The site in question on the Nocardia tail terminator poses a mixed chemical problem. Prolines, alanines and branched aliphatic side chains offer nonpolar surface, but they lie among charged residues and loop backbone. A binder has to cover the greasy parts without leaving polar groups cut off from both water and a hydrogen-bond partner.

Target sequence: MPLPPYPEFDEVMRALLADIAPVVTFESDQIEPPYIYVTRVGGREDGVADNPVIDVEYVAATRAESKQLKTAGQERIRNAGNTAPGGFLIDVAEETSGGQYIPPQNRELRGVTATVRLSYRRPRA

Starting nanobody (VHH): QLQLVESGGGLVQAGGSMRLSCAASRNIGPIDMGWHRQAPGKQRELVAKIVGIFTYYADSVKGRFTISRDNTKNTVYLQMNSLKVEDTAVYYCAALDRFTLKRYWGQGTQVTVSS

A model of the two together, with the target as the first chain:
Amino acid sequence: MPLPPYPEFDEVMRALLADIAPVVTFESDQIEPPYIYVTRVGGREDGVADNPVIDVEYVAATRAESKQLKTAGQERIRNAGNTAPGGFLIDVAEETSGGQYIPPQNRELRGVTATVRLSYRRPRA
Amino acid sequence: QLQLVESGGGLVQAGGSMRLSCAASRNIGPIDMGWHRQAPGKQRELVAKIVGIFTYYADSVKGRFTISRDNTKNTVYLQMNSLKVEDTAVYYCAALDRFTLKRYWGQGTQVTVSS
């Protein structure tokens, strides 16, 4: 019998963070803050787990709110290892970089970036 | 399809309190929820909304109204205290789906504040 596929990284991130703010995988001028924008930028499946590297951007209308989002998200990530939010078995969760200032752009939004590494298993059959 | 059903409206004396409820037909976790109101002859205005860990209020209701959410019941509440005659309006529950940008409205519930 075939093994079930690994969860999609965005499903796992929503299970971790969506009660903090909406988790989205794309941005547009029509998406109103606050939101948490997630992008898989690396990582691989190793037969035991999927191990994505995920860029996370905490976006809000003010810098103070974006820092509140980051603080809440960072705490959630720090506590996610060896847990099963939404039934997703997470072995490892860590922030590998964070607090990055987003360079000025023509946008009115305020963002704070971090990079997160997860390790999570296939769902049980 | 998301369906929103308001309840809890009615007649109340000025200075009184009232709680509105909005039941959603499915999980509302990633969806913005809020309350708007429309008084006779006026435009519909935002009263309060909740997005994740943040709440937002119109200046006219700050300190008197509180929005809250119970995700286990798919329900959003508006606690209205120290009601004034100018709070009289039809109150609408609203939701915004961030993926589709589709907005959903309830049918509205009348709140009447008498002096």
């Amino acid at each position: 019998m075939p093994l079930p596929p690994y969860p999609e990284f965005d499903e796992v991130m929503r299970a971790l963070l969506a009660d903090i703010a909406p988790v989205v995988t794309f941005e547009s001028d029509q998406i109103e803050p606050p939101y948490i924008y997630v992008t898989r930028v690396g990582g691989r499946e190793d037969g035991v787990a999927d191990n994505p590297v995920i860029d996370v951007e905490y976006v809000a209308a003010t810098r103070a709110e974006s820092k509140q989002l980051k603080t809440a998200g960072q705490e959630r990530i720090r506590n996610a290892g060896n847990t099963a939010p939404g039934g997703f078995l997470i072995d490892v969760a860590e922030e590998t970089s964070g607090g990055q200032y987003i360079p000025p752009q023509n946008r009115e939004l305020r963002g704070v970036t971090a990079t997160v590494r997860l390790s999570y298993r296939r769902p049980r059959a | 399809q998301l369906q929103l059903v308001e309840s809890g409206g009615g007649l109340v004396q000025a200075g009184g309190s009232m709680r509105l409820s909005c039941a959603a037909s499915r999980n509302i976790g990633p969806i913005d929820m809020g309350w708007h109101r429309q008084a006779p002859g006026k435009q519909r205005e935002l009263v309060a909304k909740i997005v994740g860990i943040f709440t937002y209020y119109a200046d006219s209701v700050k300190g008197r109204f509180t929005i809250s959410r119970d995700n286990t019941k798919n329900t959003v509440y508006l606690q209205m205290n120290s009601l004034k005659v100018e709070d009289t309006a039809v109150y609408y529950c609203a939701a915004l789906d961030r993926f589709t940008l589709k907005r959903y409205w309830g049918q509205g519930t009348q709140v009447t504040v008498s002096s």

Every structure and binding change here is computed by a predictive model, and none is measured. Numbering is sequential along each chain, with no antibody scheme. Mutations are always in the binder, and each candidate is built on and compared with the best design so far, which I call the reference.

The first candidate is Phe54Lys/Arg98Ala/Phe99Ser. In CDR2, Phe54 lies against target Pro34, Glu65, Gln68 and Leu69. In CDR3, Arg98 rests on target Pro22 and hydrogen-bonds to the target's Glu32 backbone, while Phe99 meets target Arg14. With these mutations, predicted binding suffers. The model cannot place the variant reliably, so lost packing is only a plausible explanation.

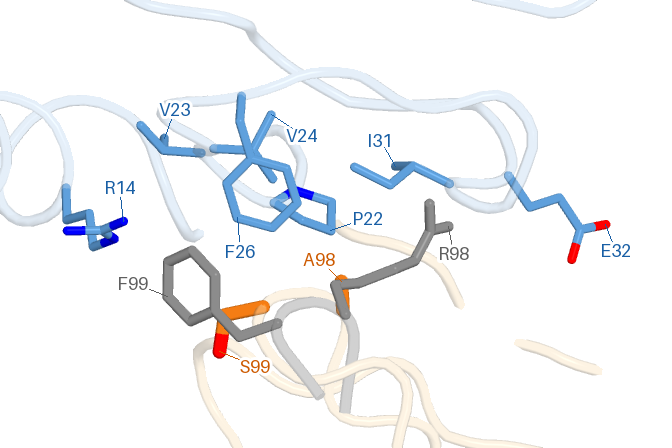
Arg98Ala and Phe99Ser are overlaid on the reference pose near target Arg14, Pro22 and Glu32, with old side chains gray, new ones orange and target residues blue. In every panel, a dashed line is a polar contact in that particular model; the text goes by what most predictions agree on, which may be fewer bonds.

Gly52His/Arg98Leu/Phe99Ile changes the same CDR3 pair along with CDR2's Gly52, which grazes target Asp19, Ile20 and Ala21. The variant's modelled binding underperforms the reference. Its docking is uncertain, and although histidine may crowd the space beside the glycine, the mutations cannot be judged separately.

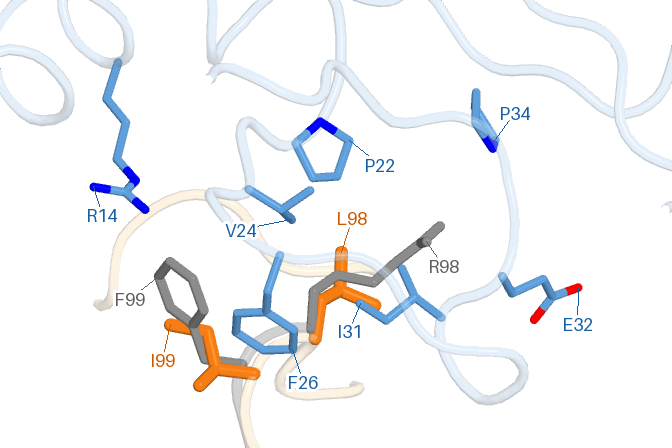
Arg98Leu and Phe99Ile are overlaid on the reference pose beside target Arg14, Pro22 and Glu32.

Ile53Val shortens a CDR2 residue that sits against target Ile20 and shares a main-chain hydrogen bond with it. Relative to the reference, predicted binding deteriorates. No dependable pose emerges, but valine keeps the beta branch and lacks just one carbon, which suggests that reach matters here.

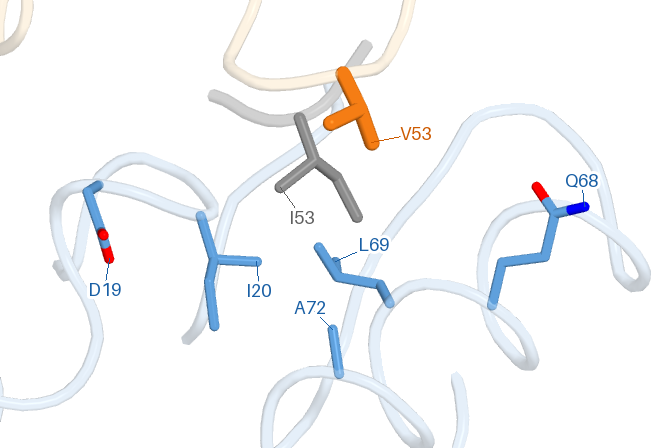
Ile53Val is shown with target Ile20, Gln68 and Leu69.

Tyr56Ile/Phe99Gln replaces two aromatic rings, one in CDR2 on target Pro34 and one in CDR3 on target Arg14. Following these mutations, computed binding is reduced. The new contacts are unresolved. Aromatic faces often pair well with proline and arginine, so either loss could contribute.

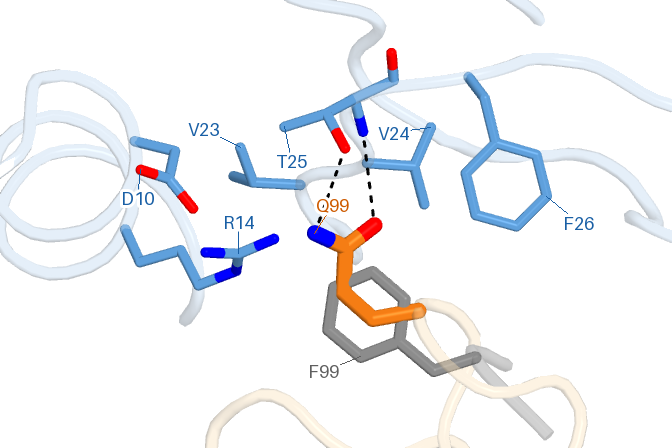
Phe99Gln is shown with target Arg14, Val24 and Phe26.

Asp32Ile puts a hydrocarbon in place of a CDR1 carboxylate that only brushes target Pro22. Next to the reference, this variant is predicted to bind worse. Isoleucine might seem a natural neighbor for proline, and without a trustworthy pose the contacts do not explain the result.

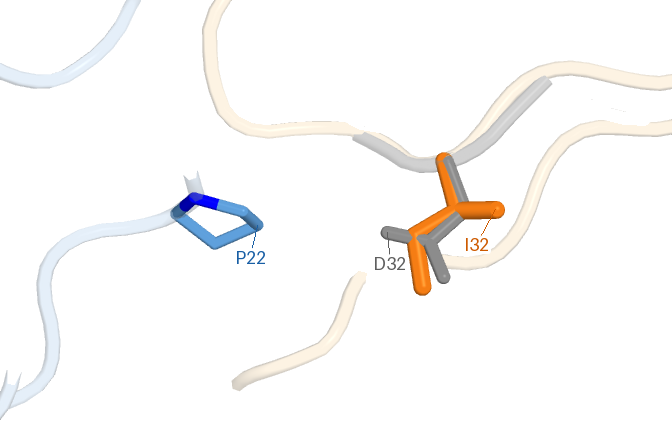
Asp32Ile is shown beside target Pro22.

Ile53Leu/Leu101Ile exchanges isomers at two positions: Ile53, which contacts target Ile20, and CDR3's Leu101, which leans on target Gln30. For this pair, expected binding suffers. The model finds no convincing arrangement. Since size and hydrophobicity hardly change, branching at one or both positions probably matters.

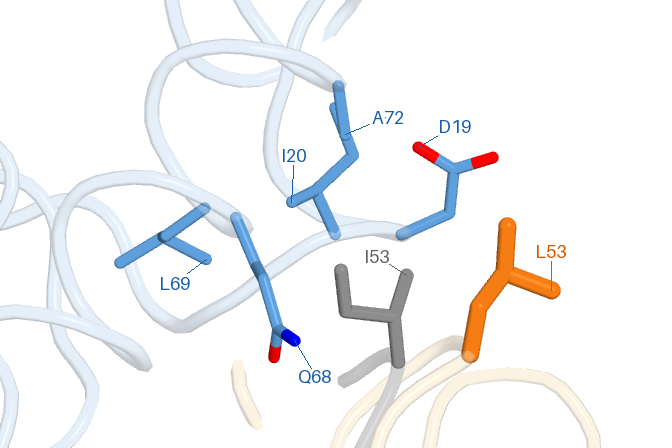
Ile53Leu is shown with target Asp19, Ile20 and Leu69.

Lys49Ile/Phe99Trp removes a CDR2 charge in faint contact with target Glu32 and enlarges the ring on target Arg14. The variant's predicted binding falls short of the reference. With its placement unsettled, I cannot tell a lost electrostatic attraction from an indole that fits poorly.

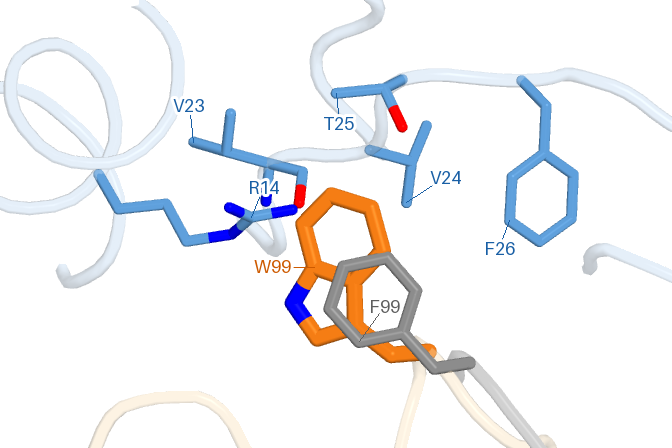
Phe99Trp is overlaid on the reference pose near target Arg14, Val23 and Phe26.

Ile53Leu now comes alone, changing only the residue paired with target Ile20. Relative to the reference, modelled binding deteriorates. There is no reliable structure to inspect, but with valine also losing, the position appears to need isoleucine's shape as well as its size. The starting design is still the reference.

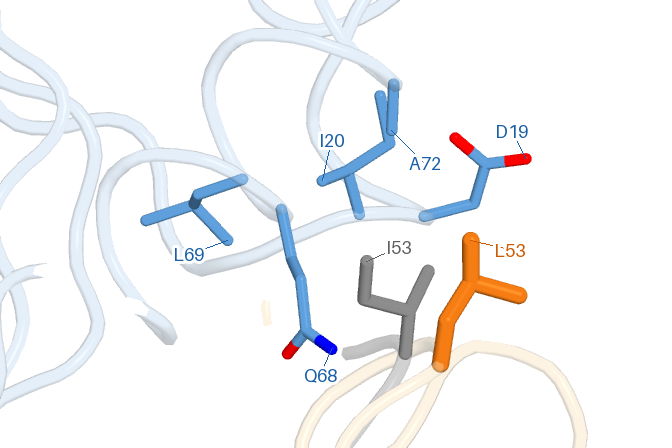
Ile53Leu is shown among target Ile20, Gln68, Leu69 and Ala72.

Gly29Ile/Phe54Leu/Arg98Asn spans all three CDRs. Gly29 in CDR1 skims target Ala18, Phe54 covers target Pro34, Glu65, Gln68 and Leu69, and Arg98 engages target Pro22 and the Glu32 backbone. Following these mutations, predicted binding is enhanced, and all three enter the reference.

Leu54 keeps the phenylalanine's partners, and binder Tyr56 gains packing against target Glu65. Neither Ile29 nor Asn98 holds a consistent contact. Perhaps the smaller leucine lets CDR2 settle more closely, though no candidate isolates that mutation.

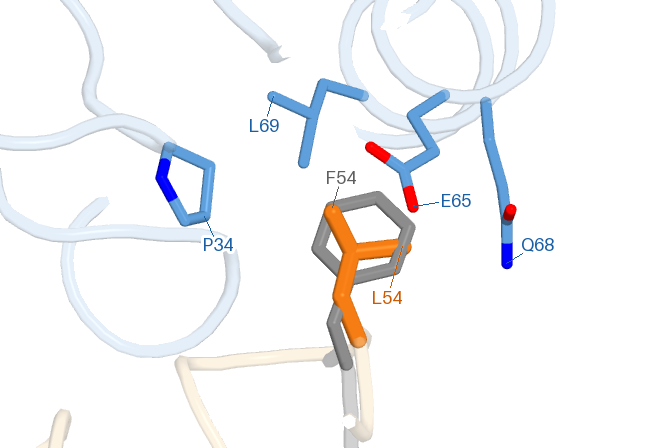
Phe54Leu is shown against target Pro34, Glu65, Gln68 and Leu69.

Ile31Leu/Gly52Ala alters binder Ile31, a CDR1 residue with no persistent target contact in this reference, and adds a methyl to the glycine beside target Asp19, Ile20 and Ala21. Next to the reference, the variant is predicted to bind far worse. It cannot be docked with confidence. Position 52 may need glycine's small size or backbone freedom, but a change in CDR1 shape is also possible.

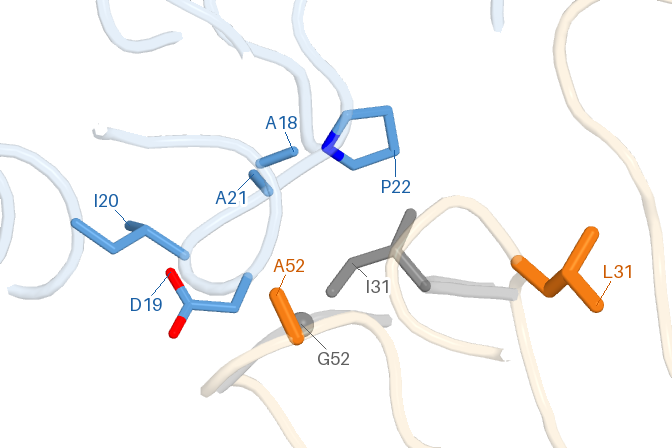
Gly52Ala and Ile31Leu are shown along target Ala18 through Pro22.

Thr55Ile/Phe99Tyr changes a CDR2 threonine that has no regular partner on the target and adds a hydroxyl to the ring on target Arg14. With this pair, computed binding improves, and both mutations are carried forward. Neither new side chain keeps a stable hold on the target in this model, so the contacts leave the gain unexplained.

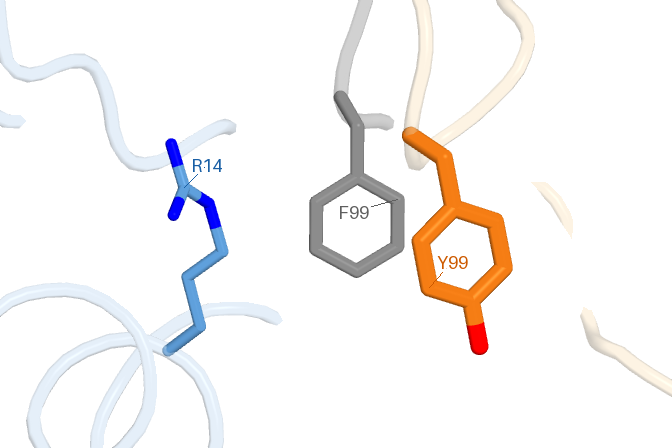
Phe99Tyr is shown with target Arg14.

Val51Asn/Leu101Trp replaces the CDR2 valine that nestles against target Pro22 and Pro34, plus a leucine that now just reaches target Val24. The variant's modelled binding underperforms the reference by a wide margin. No credible pose results. An amide is probably a poor match for two proline rings, which offer it no hydrogen-bond donor, although tryptophan's bulk could also be responsible.

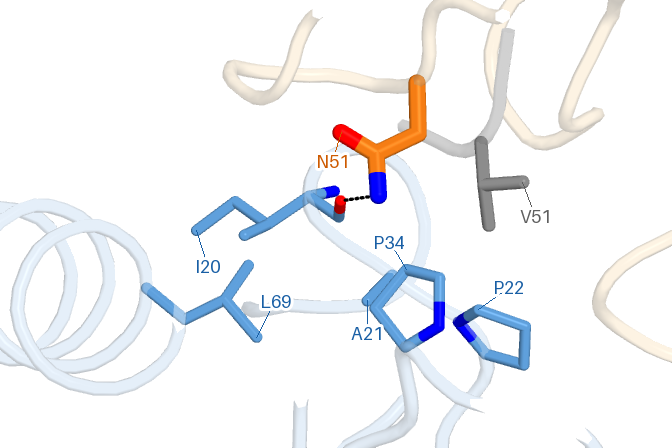
Val51Asn is shown with target Ala21, Pro22 and Pro34.

Gly52Asp/Ile53Val changes adjacent CDR2 residues. Gly52 lightly contacts target Asp19, Ile20 and Ala21, while Ile53 keeps its backbone bond to target Ile20 and now presses on target Leu69 as well as Ile20. Relative to the reference, predicted binding deteriorates sharply. The geometry is uncertain, but a carboxylate near target Asp19 could add repulsion to the cost of shortening Ile53.

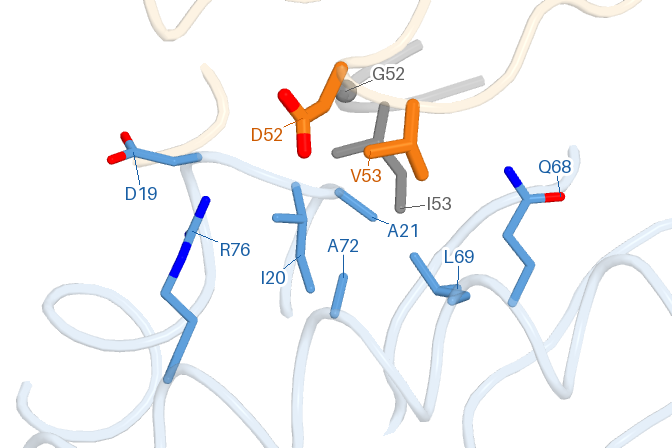
Gly52Asp and Ile53Val are shown with target Asp19, Ile20, Ala21 and Leu69.

Ile53Val returns by itself in the current background, trimming the side chain that spans target Ile20 and Leu69. Following this mutation, expected binding is greatly reduced. Val53 retains the main-chain hydrogen bond to target Ile20 but loses the packing against both residues. I infer that the backbone bond is not enough without the nonpolar contact supplied by isoleucine's extra carbon. It also follows that the previous result cannot be pinned on Gly52Asp.

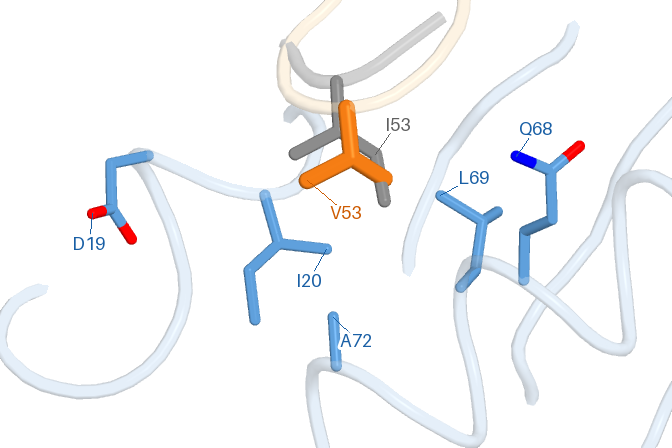
Ile53Val is shown near target Asp19, Ile20, Leu69 and Ala72.

Gly52Ser/Tyr56Lys adds a small polar side chain beside target Asp19 through Ala21. It also replaces a tyrosine that lies on target Pro34 and Glu65 and by now hydrogen-bonds to that glutamate. Next to the reference, the variant is predicted to bind much worse. Lysine could in principle form a salt bridge there, but no firm pose supports one. Losing the ring, the glycine or both may account for the drop.

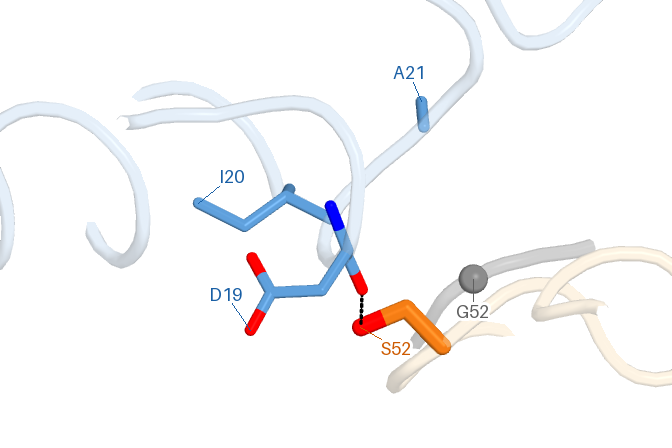
Gly52Ser is shown beside target Asp19, Ile20 and Ala21.

Leu54Trp/Leu96Met/Leu101Met replaces three leucines. Leu54 sits against target Pro34, Glu65 and Leu69, while Leu96 and Leu101 in CDR3 make glancing contact with target Pro22 and Val24, respectively. For this combination, computed binding suffers heavily. The complex is poorly defined. Tryptophan may overfill the space at 54, and flexible methionines may cost more to order.

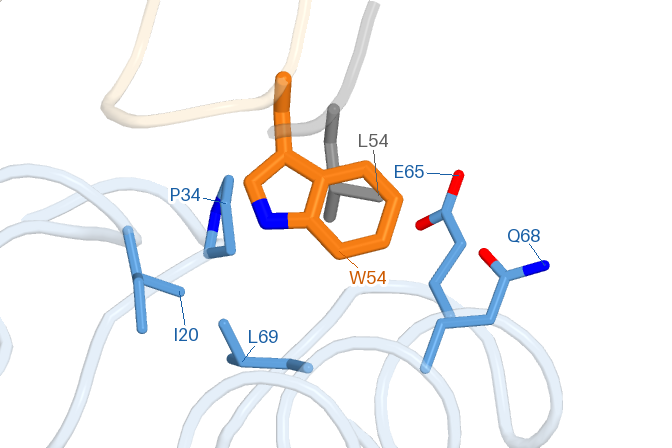
Leu54Trp is shown with target Pro34, Glu65, Gln68 and Leu69.

Ile31Thr/Val51Leu/Tyr56Val alters three packing residues. In this reference, binder Ile31 covers target Ala18, Asp19, Ala21 and Pro22, Val51 bridges target Pro22 and Pro34, and Tyr56 holds target Pro34 and Glu65. The variant's predicted binding falls far below the reference.

Thr31 has no lasting contact, Leu51 trades target Pro22 for Ala21 while keeping Pro34, and Val56 scarcely reaches the tyrosine's partners. Binder Ile53 also loses its backbone bond to target Ile20. In CDR3, Leu96 gains packing on target Pro22, and Asn98 both touches target Ala18 and hydrogen-bonds to its backbone. Those gains apparently cannot offset the disruption of CDR1 and CDR2.

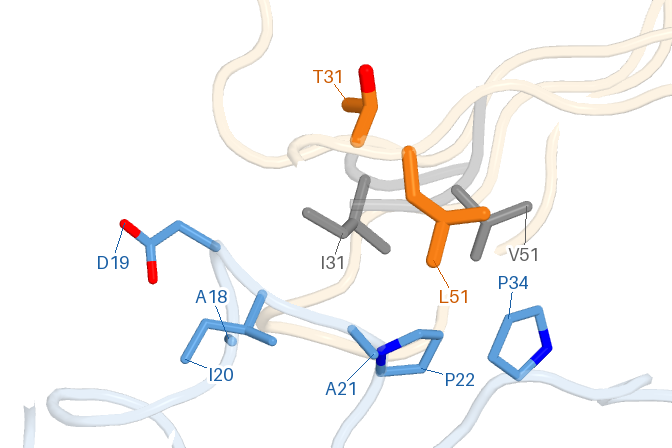
Ile31Thr and Val51Leu are shown with target Ala18, Ala21, Pro22 and Pro34.

Asp32Thr puts a small neutral side chain in place of the CDR1 aspartate, which has no sustained target contact in this reference. Relative to the reference, predicted binding improves greatly, and the mutation is kept.

Thr32 itself only grazes target Pro22, but the nanobody shifts its pose. Binder Ile29 now meets target Asp19, binder Pro30 meets target Ala18, and binder Lys49 hydrogen-bonds to the backbone of target Pro33. Binder Ile31 gives up target Ala18, Asp19 and Ala21. Removing a carboxylate that is costly to desolvate may permit this seating. However, Asp32Ile also removes the charge and loses in the starting background, so threonine's smaller size, its hydroxyl or the intervening mutations probably matter too.

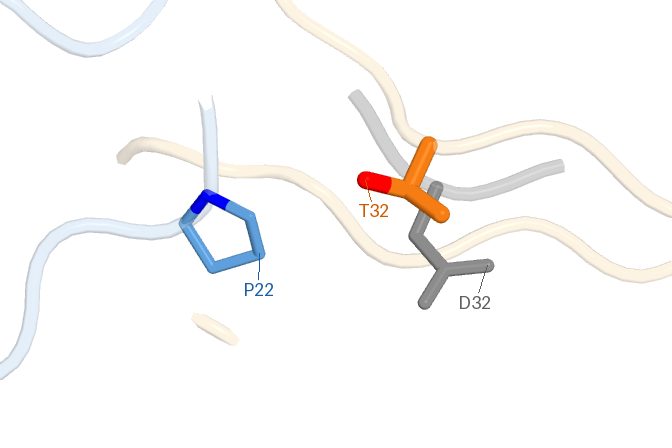
Asp32Thr is shown beside target Pro22.

The best design overall is therefore Gly29Ile/Asp32Thr/Phe54Leu/Thr55Ile/Arg98Asn/Phe99Tyr. It is predicted to bind far better than the starting nanobody, and its interface is modelled with confidence.

Final sequence: QLQLVESGGGLVQAGGSMRLSCAASRNIIPITMGWHRQAPGKQRELVAKIVGILIYYADSVKGRFTISRDNTKNTVYLQMNSLKVEDTAVYYCAALDNYTLKRYWGQGTQVTVSS

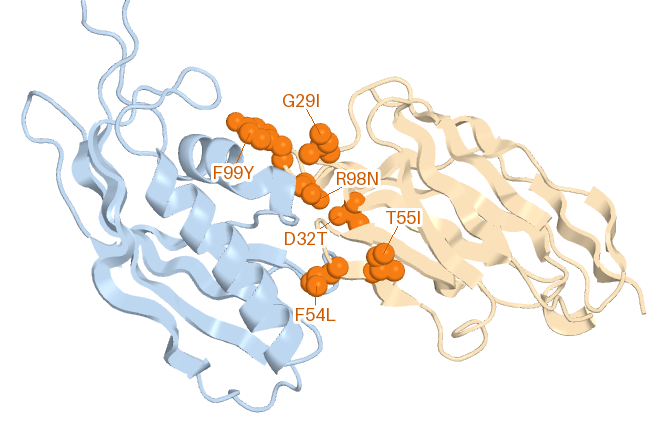
The whole final complex is shown with the target pale blue, the binder pale orange and the side chains that differ from the start as orange spheres.

For this target, the predictions favor a closely fitted, mostly nonpolar CDR2. That means a small aliphatic Val51 on target Ala21 and Pro34, a medium-sized Leu54 on target Pro34, Glu65 and Leu69, and Tyr56 to cover target Pro34 while hydrogen-bonding to Glu65. Isoleucine at 53 has the most direct support, since valine and leucine each lose on their own, though in the final pose its packing partner is target Gln68. Binder Lys49 adds a hydrogen-bond donor for the target's Pro33 backbone.

In CDR1, the predictions favor small, neutral, polar Thr32, with Ile29 and Pro30 resting on target Asp19 and Ala18. In CDR3, they favor aliphatic packing combined with hydrogen bonds to target backbone. Leu96 covers target Pro22 and Ile31, and Leu101 covers target Pro22 and Val24. Asn98 bonds to the main chain of target Ala18 and Val23, Arg103 bonds to that of target Gln30, and Tyr99 lies along target Arg14, Ala15 and Ala18, its own backbone bonding to Arg14.

The predictions argue against reshaping Ile53 and, at least in the starting background, against isoleucine at 32. More tentatively, because these mutations only appear in combination, they disfavor replacing Gly52, making Val51 polar or larger, putting lysine or tryptophan at 54, and removing the ring of Tyr56.